Designing a nanobody against a phage DNA packaging protein

A binder to this phage DNA packaging protein had to fit a surface built from helices, strands and loops, where charged and apolar groups lie side by side. The chemical problem was to cover the apolar groups without stranding the polar ones, which need new partners once water is displaced.

Target sequence: MPDYAFYRESYLGEDIPEAQFPRFLRRAEAELARMRDVYAVAPRPGLDPDNAEAMALCAIADAVYEFAQEDEARGLSGMTVGSVSESYTAPPELCATTLALRAAHYRHEAGYYLQIGRWLPHA

Starting nanobody: QVQLQESGGGLVQAGGSLRLSCAGSGRTSGIDIVAWFRQAPGKEREFVSSIRTSNNFTVYRDSVKGRFTIARDNAANAVYLQMNSLKPEDTAVYYCAARDSRRDESYWGQGTQVTVSS

Here is the predicted structure of the unmutated complex.
Amino acid sequence: MPDYAFYRESYLGEDIPEAQFPRFLRRAEAELARMRDVYAVAPRPGLDPDNAEAMALCAIADAVYEFAQEDEARGLSGMTVGSVSESYTAPPELCATTLALRAAHYRHEAGYYLQIGRWLPHA
Amino acid sequence: QVQLQESGGGLVQAGGSLRLSCAGSGRTSGIDIVAWFRQAPGKEREFVSSIRTSNNFTVYRDSVKGRFTIARDNAANAVYLQMNSLKPEDTAVYYCAARDSRRDESYWGQGTQVTVSS
């Protein structure tokens, strides 16, 4: 697992504050775990396997952090009643589309370090 | 084409152990990753563990890490899942899957039932 020193010194991450890094790393771990349910995920050939996964987690954590910042900004600008339930007013297909695009983005970022292929269902 | 056959499932008490085997036959030389998945009734199939054939790099689902061990026996053309300290929540049908990334092909076994009683 990458720690904050790895994020800063090996991955060269600049966006996530130290106090928040464990939270966004846990979110990145969850996203990678979700990928494994659908995709065959392995370190790219020629990379150190332990470093490749740590780099991928940092890249996903950065992406999750950026979306969280965008969501907070959108929530502040879009609030009419100051509710945490702002998402209840959004059409379901817009929410589903946003989630699918974010998942694809996480796969793209992880793909710099990991080889990702789709598992097919039973033939 | 590759055929996979799981074995080693059964009924076991909580805290017990089982060893699953996934035997491969056919054109297995192109297989680059082998994985175990599981599916409990009414749930989606979930990843359990994988092993990369080129360097034996292993990955485990967090909930099984430290309890399950995946290993490959190239001479036997088989992959094993050693399951220790079993819990009722490990009850599922366990599937072996293999992937040939160069051909963009994946193969699945028929599954083996694991039942852990409390």

Every structure and every verdict on binding here came from computation, with no experimental measurement behind it. Residues are numbered sequentially along each chain, without an antibody numbering scheme. Each candidate was made from the best design up to that point, called the parent, and compared with it. The first parent was the starting nanobody, which could not be placed reliably on the target.

Candidate 1. The nanobody's isoleucine 33 to valine, in CDR1, and alanine 97 to valine, in CDR3, were together predicted to weaken binding. One side chain lost a carbon and the other gained a branch. With neither design reliably placed, no contact could explain the result, and both replacements were dropped.

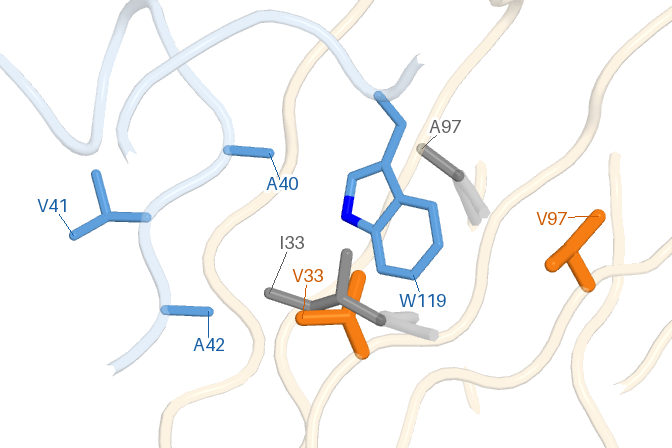
Isoleucine 33 to valine and alanine 97 to valine near target Ala40, Val41, Ala42 and Trp119, with old side chains gray, new ones orange and target residues blue. These views use one predicted model apiece and draw its polar contacts as dashes; the text goes by what most predictions agree on, which may be fewer bonds.

Candidate 2. Changing arginine 99 to leucine, in CDR3, was expected to reduce affinity. Leucine is shorter and offers neither charge nor side-chain hydrogen bonds, but the binding geometry was too uncertain to show which difference mattered. The parent stayed.

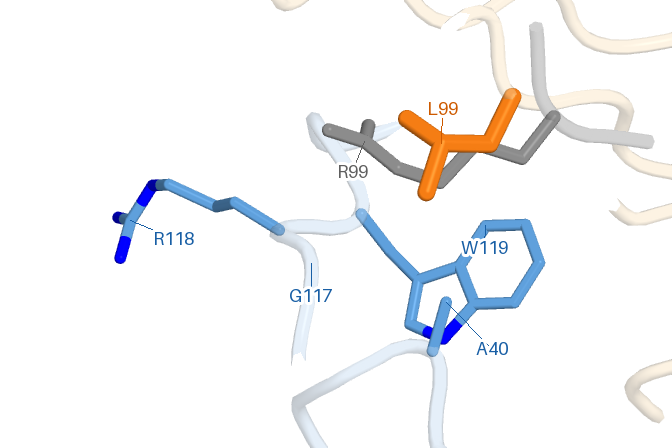
Arginine 99 to leucine, with target Ala40, Gly117, Arg118 and Trp119.

Candidate 3. With alanine 98 to proline, also in CDR3, the nanobody was predicted to bind more weakly. Proline restricts the backbone and removes an amide hydrogen, which might have disturbed the base of the loop, though no dependable model of the complex supported this. Ala98 was retained.

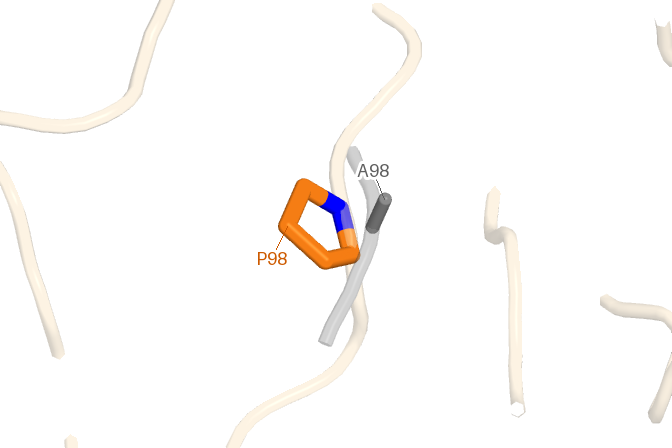
Alanine 98 to proline, with the old binder overlaid on the new pose and no target residue close enough to draw.

Candidate 4. Alanine 35 to serine, in CDR1, came with serine 106 to proline, in CDR3, and the expected affinity fell. The first added a hydroxyl, while the second removed one and stiffened the backbone. The interface remained undefined, and the pair was discarded.

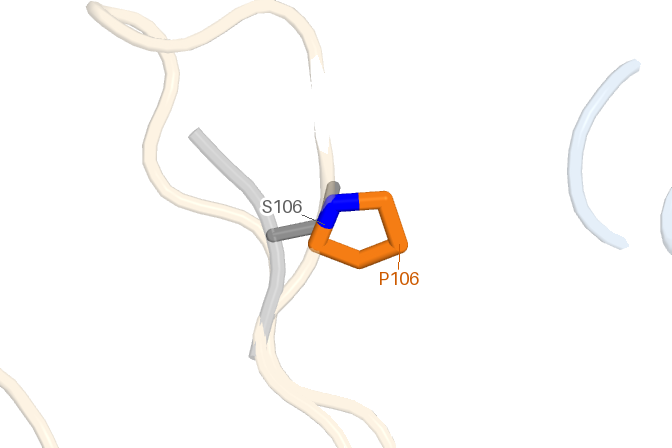
Serine 106 to proline, with the old binder overlaid on the new pose and no target residue within drawing range.

Candidate 5. Alanine 35 to methionine was combined with phenylalanine 57 to isoleucine, in CDR2, and this candidate was predicted to bind more weakly. Methionine needs much more room than alanine, and isoleucine lacks a flat aromatic face. Without a settled pose neither could be singled out, and neither was kept.

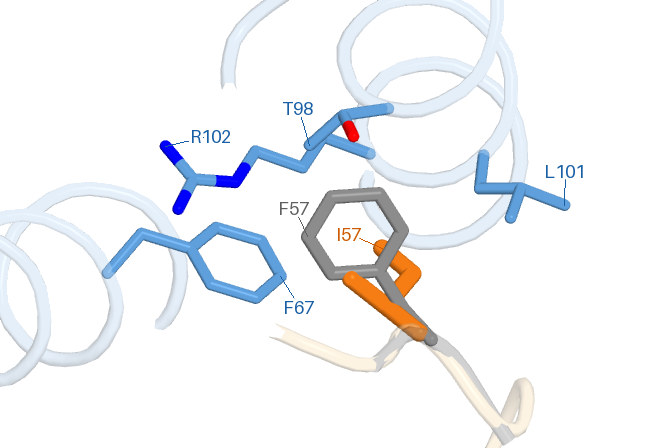
Phenylalanine 57 to isoleucine, with the old binder overlaid on the new pose, beside target Phe67, Thr98, Leu101 and Arg102.

Candidate 6. Pairing isoleucine 33 to valine with arginine 52 to lysine, in CDR2, was expected to reduce affinity. Both were conservative replacements, preserving apolar character at one position and positive charge at the other. No trustworthy contacts emerged to account for the loss, and the parent stood.

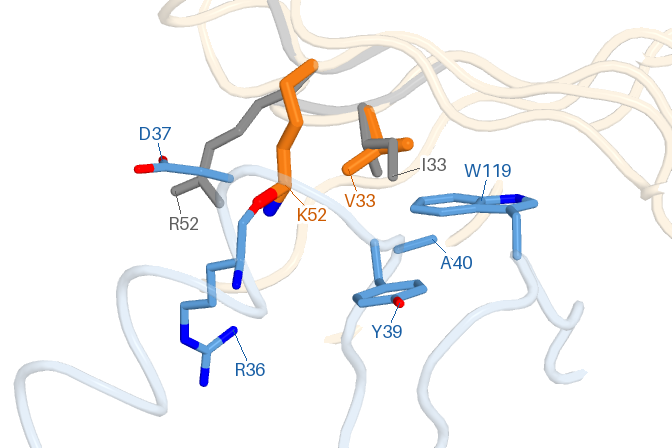
Arginine 52 to lysine and isoleucine 33 to valine, with the old binder overlaid on the new pose, near target Arg36, Asp37, Tyr39, Ala40 and Trp119.

Candidate 7. Valine 59 to lysine, in CDR2, gave a nanobody predicted to bind more weakly. A compact apolar side chain became long and charged, which can be costly where water is excluded, but its surroundings in the complex were uncertain. Val59 remained.

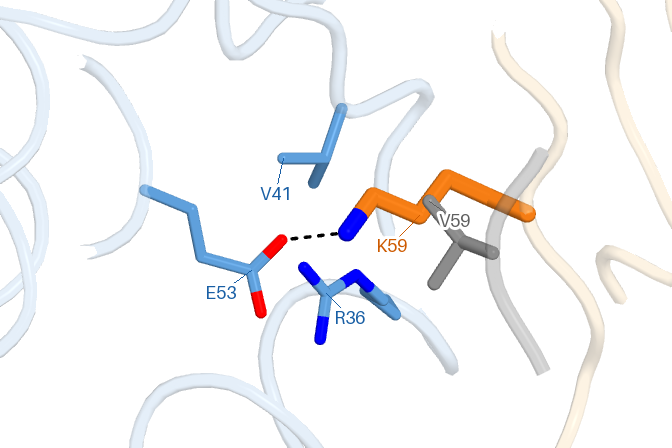
Valine 59 to lysine, with target Arg36, Val41 and Glu53.

Candidate 8. Valine 59 to leucine and alanine 98 to serine together lowered the predicted affinity. Position 59 stayed apolar this time but grew, while position 98 became polar. The nanobody again had no reliable placement, leaving the cause open, and both replacements were set aside.

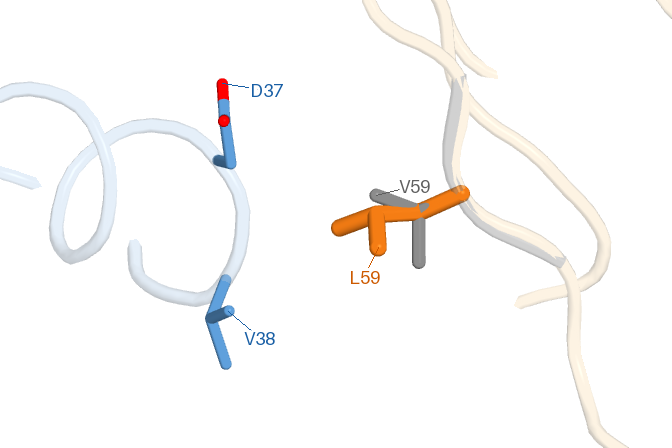
Valine 59 to leucine, with the old binder overlaid on the new pose, next to target Asp37 and Val38.

Candidate 9. Arginine 102 to glycine, in CDR3, was expected to enhance affinity. The complex could now be modelled with confidence, yet Gly102 made no persistent contact with the target, so its own contacts did not explain the gain. Removing a bulky charged side chain, or freeing the backbone, may have let the rest of the loop settle against the target. This candidate became the parent.

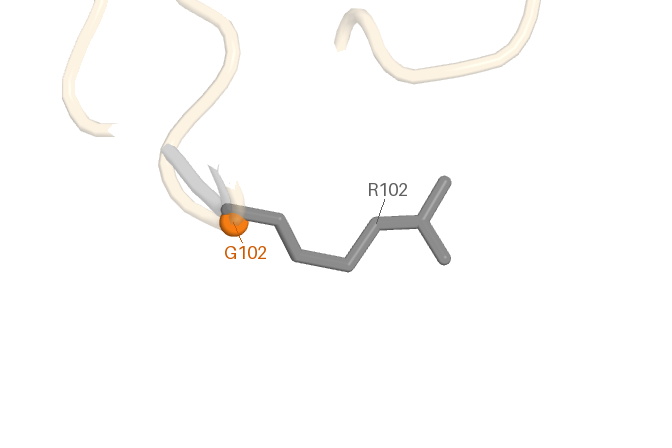
Arginine 102 to glycine, with no target residue near enough to be shown.

Candidate 10. Carrying phenylalanine 57 to valine and serine 106 to lysine, the nanobody was predicted to bind much more weakly. In the parent, Phe57 lay against the target's Pro43 and Pro49, a good match of aromatic and proline rings. Ser106 touched the target's Trp119 and hydrogen-bonded to the backbone of its Arg118. The candidate had no dependable pose. Valine may have been too small to cover the prolines, or lysine too large for serine's place, and both were rejected.

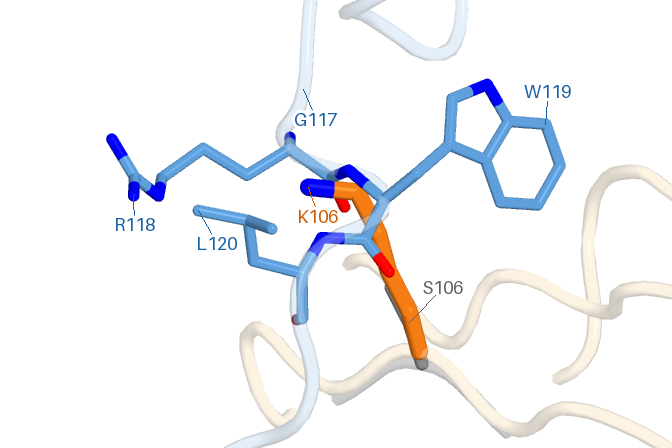
Serine 106 to lysine, with the variant overlaid on the parent's pose, beside target Gly117, Arg118, Trp119 and Leu120.

Candidate 11. Glutamate 105 to lysine, in CDR3, was expected to reduce affinity. Neither side chain touched the target consistently, so direct contacts gave no explanation. The charge reversal might have acted at a distance or altered the loop's shape. Glu105 was kept.

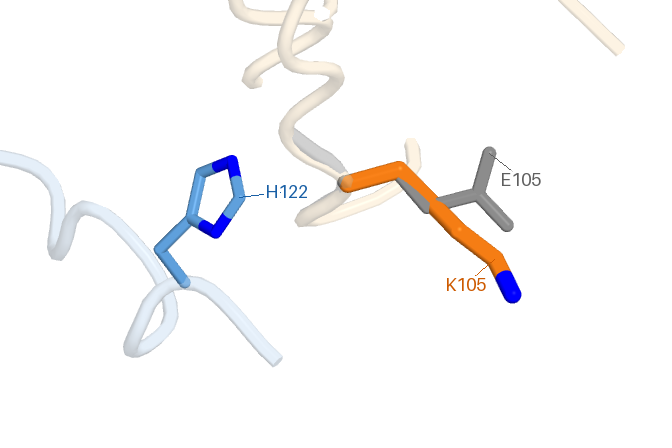
Glutamate 105 to lysine, with target His122.

Candidate 12. After arginine 99 to isoleucine, predicted binding was far weaker. The parent's Arg99 ran along the target's Gly117, Arg118 and Trp119 and hydrogen-bonded to the Arg118 backbone. With isoleucine, the complex lost its defined arrangement. Like leucine earlier, this shorter aliphatic side chain probably lacked the reach to serve that stretch of the target. The parent was unchanged.

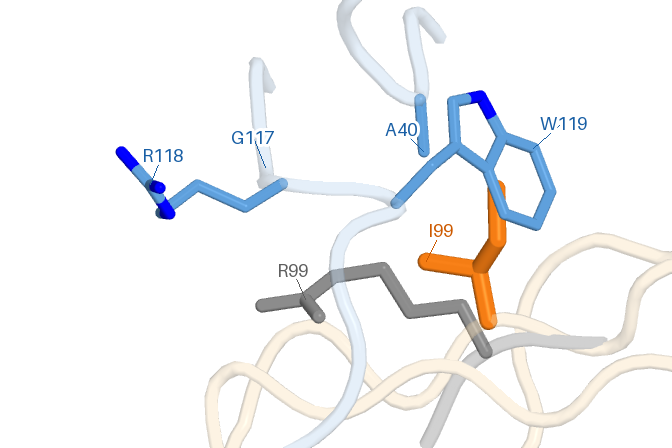
Arginine 99 to isoleucine, with the variant overlaid on the parent's pose, near target Ala40, Gly117, Arg118 and Trp119.

Candidate 13. Arginine 99 to lysine left the predicted affinity about the same. Lysine preserved the Trp119 contact and the hydrogen bond to the target's Arg118 backbone, and reached Ala40 while giving up packing against Gly117 and Arg118. The nanobody's Ser106 shifted its hydrogen bond from the backbone of Arg118 to that of Leu120. One long side chain could apparently stand in for another, but with no clear gain Arg99 stayed.

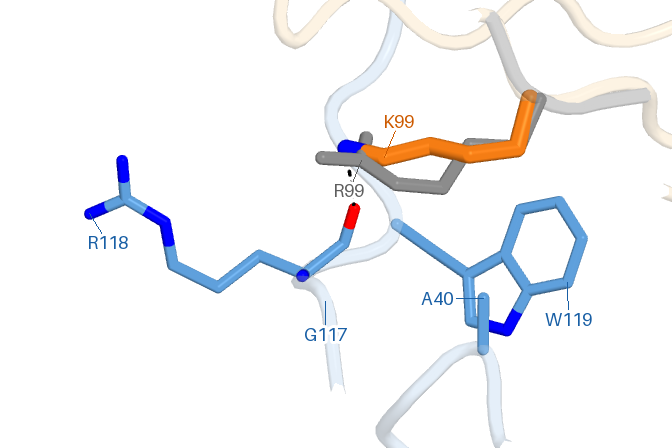
Arginine 99 to lysine, with target Ala40, Gly117, Arg118 and Trp119.

Candidate 14. Phenylalanine 57 to isoleucine, joined by arginine 99 to threonine, was predicted to weaken binding. The pair removed both the ring that covered the target's Pro43 and Pro49 and the long side chain beside its Gly117 to Trp119, and no secure placement survived. Either shortening could have been responsible. Neither was carried forward.

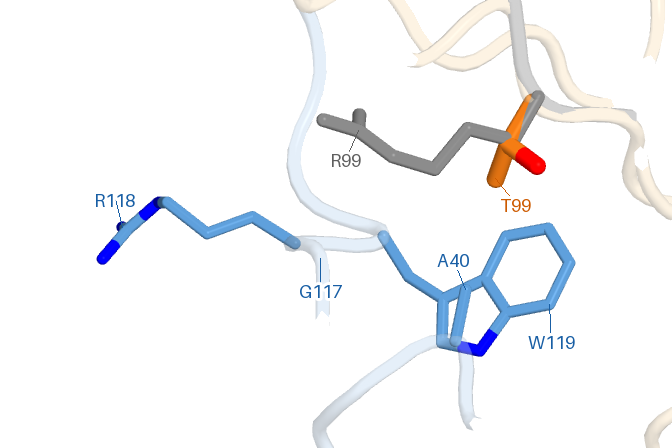
Arginine 99 to threonine, with the variant overlaid on the parent's pose, near target Ala40, Gly117, Arg118 and Trp119.

Candidate 15. With arginine 52 to valine and serine 101 to histidine, in CDR3, the nanobody was predicted to bind much more tightly. Val52 kept arginine's contact with the target's Ala42 but lost its hydrogen bond to Gln115. Where Ser101 had only grazed Gln115, His101 rested against the target's Ala40 and Gln115 and hydrogen-bonded to the backbones of Ala40 and Gly117. The nanobody's Phe57 also gained contact with Glu53, and its Arg99 with Ala40. Histidine's polar ring plausibly bridged two target strands while valine covered an apolar spot, but their contributions could not be separated. Both entered the new parent.

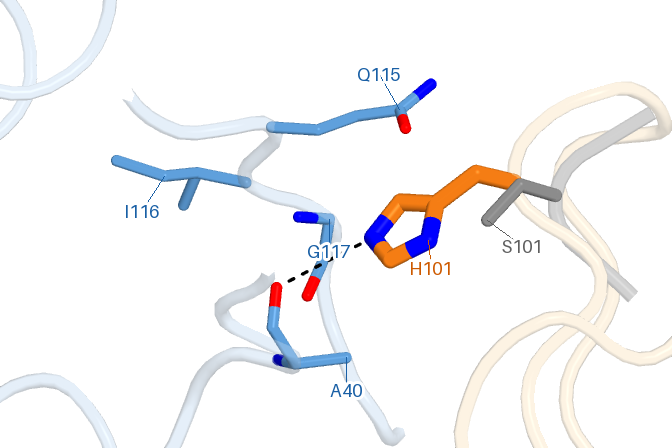
Serine 101 to histidine, with target Ala40, Gln115, Ile116 and Gly117.

Candidate 16. Asparagine 55 to glutamine, in CDR2, together with arginine 99 to tyrosine, was expected to enhance affinity. Gln55 touched the target's Pro49, as asparagine had. Tyr99 kept the contacts with Ala40, Gly117 and Trp119, and packed against Arg118 in place of hydrogen-bonding to its backbone. The nanobody's Ser106 and Trp108 moved their hydrogen bonds from the backbones of Arg118 and Trp119, respectively, to that of Leu120, and His101 lost its bond to Gly117. Position 99 therefore seemed to need reach and contact area more than charge, although glutamine may have shared in the gain. This candidate became the parent.

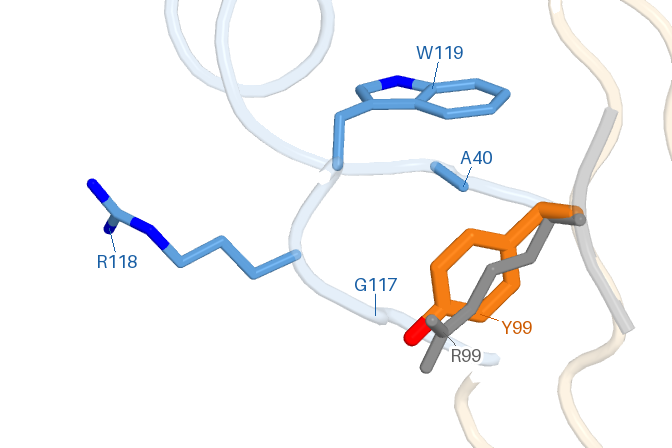
Arginine 99 to tyrosine, with target Ala40, Gly117, Arg118 and Trp119.

Candidate 17. Valine 52 to alanine and arginine 103 to glycine, in CDR3, sharply reduced the expected affinity. Val52 had leaned on the target's Ala42, whereas Arg103 had no lasting target contact, and the candidate could no longer be positioned reliably. Alanine may have left a gap, or a second consecutive glycine may have made CDR3 too flexible. Both replacements were dropped.

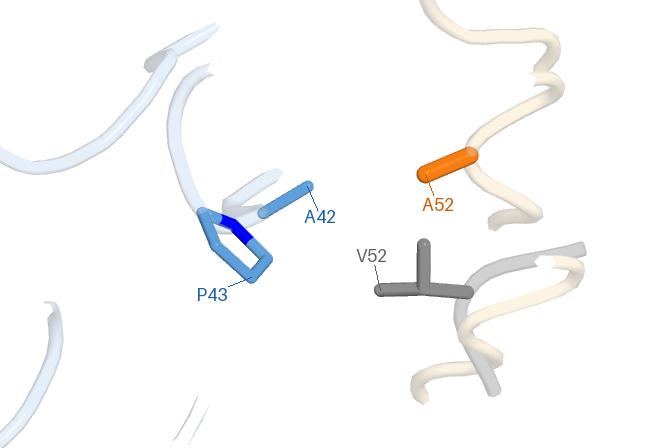
Valine 52 to alanine, with target Ala42 and Pro43.

The best design overall was candidate 16, carrying Val52, Gln55, Tyr99, His101 and Gly102. It had a confidently modelled interface and was predicted to bind far more tightly than the starting nanobody.

Final nanobody: QVQLQESGGGLVQAGGSLRLSCAGSGRTSGIDIVAWFRQAPGKEREFVSSIVTSQNFTVYRDSVKGRFTIARDNAANAVYLQMNSLKPEDTAVYYCAAYDHGRDESYWGQGTQVTVSS

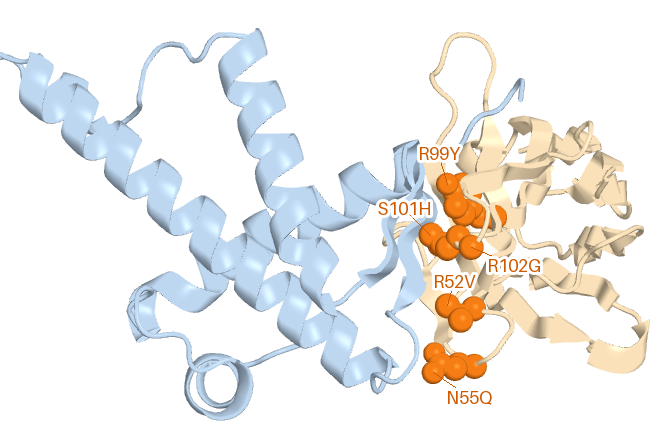
The whole final complex, with the target pale blue, the nanobody pale orange and side chains that differ from the start as orange spheres.

The predictions favored a binder that enclosed the target's Trp119, here with the small Ala35, Ala97 and Ser106 and the aromatic Phe37, Tyr99 and Trp108. Position 99 did best with a long or aromatic side chain. Polar groups were well used on the target's backbone: in the final model His101 hydrogen-bonded to Ala40 and Gln115, and Ser106 and Trp108 to Leu120.

Elsewhere, the favored design set the aromatic Phe57 against the target's Pro43, Pro49 and Glu53, with Gln55 also at Pro49 and the apolar Val52 on Ala42. Val59 met the target's Arg36, and the framework's Phe37 and Phe47 covered Asp37, with Phe47 also touching Arg36 and hydrogen-bonding to Asp37 through its own backbone. Glycine was preferred to arginine at 102, despite making no steady contact.

The predictions argued against leucine or isoleucine at 99, proline at 98, and lysine at 59 or 105. They also disfavored shrinking Phe57 or Val52 and replacing Ala35 or Ser106, though those changes were only ever tested in pairs.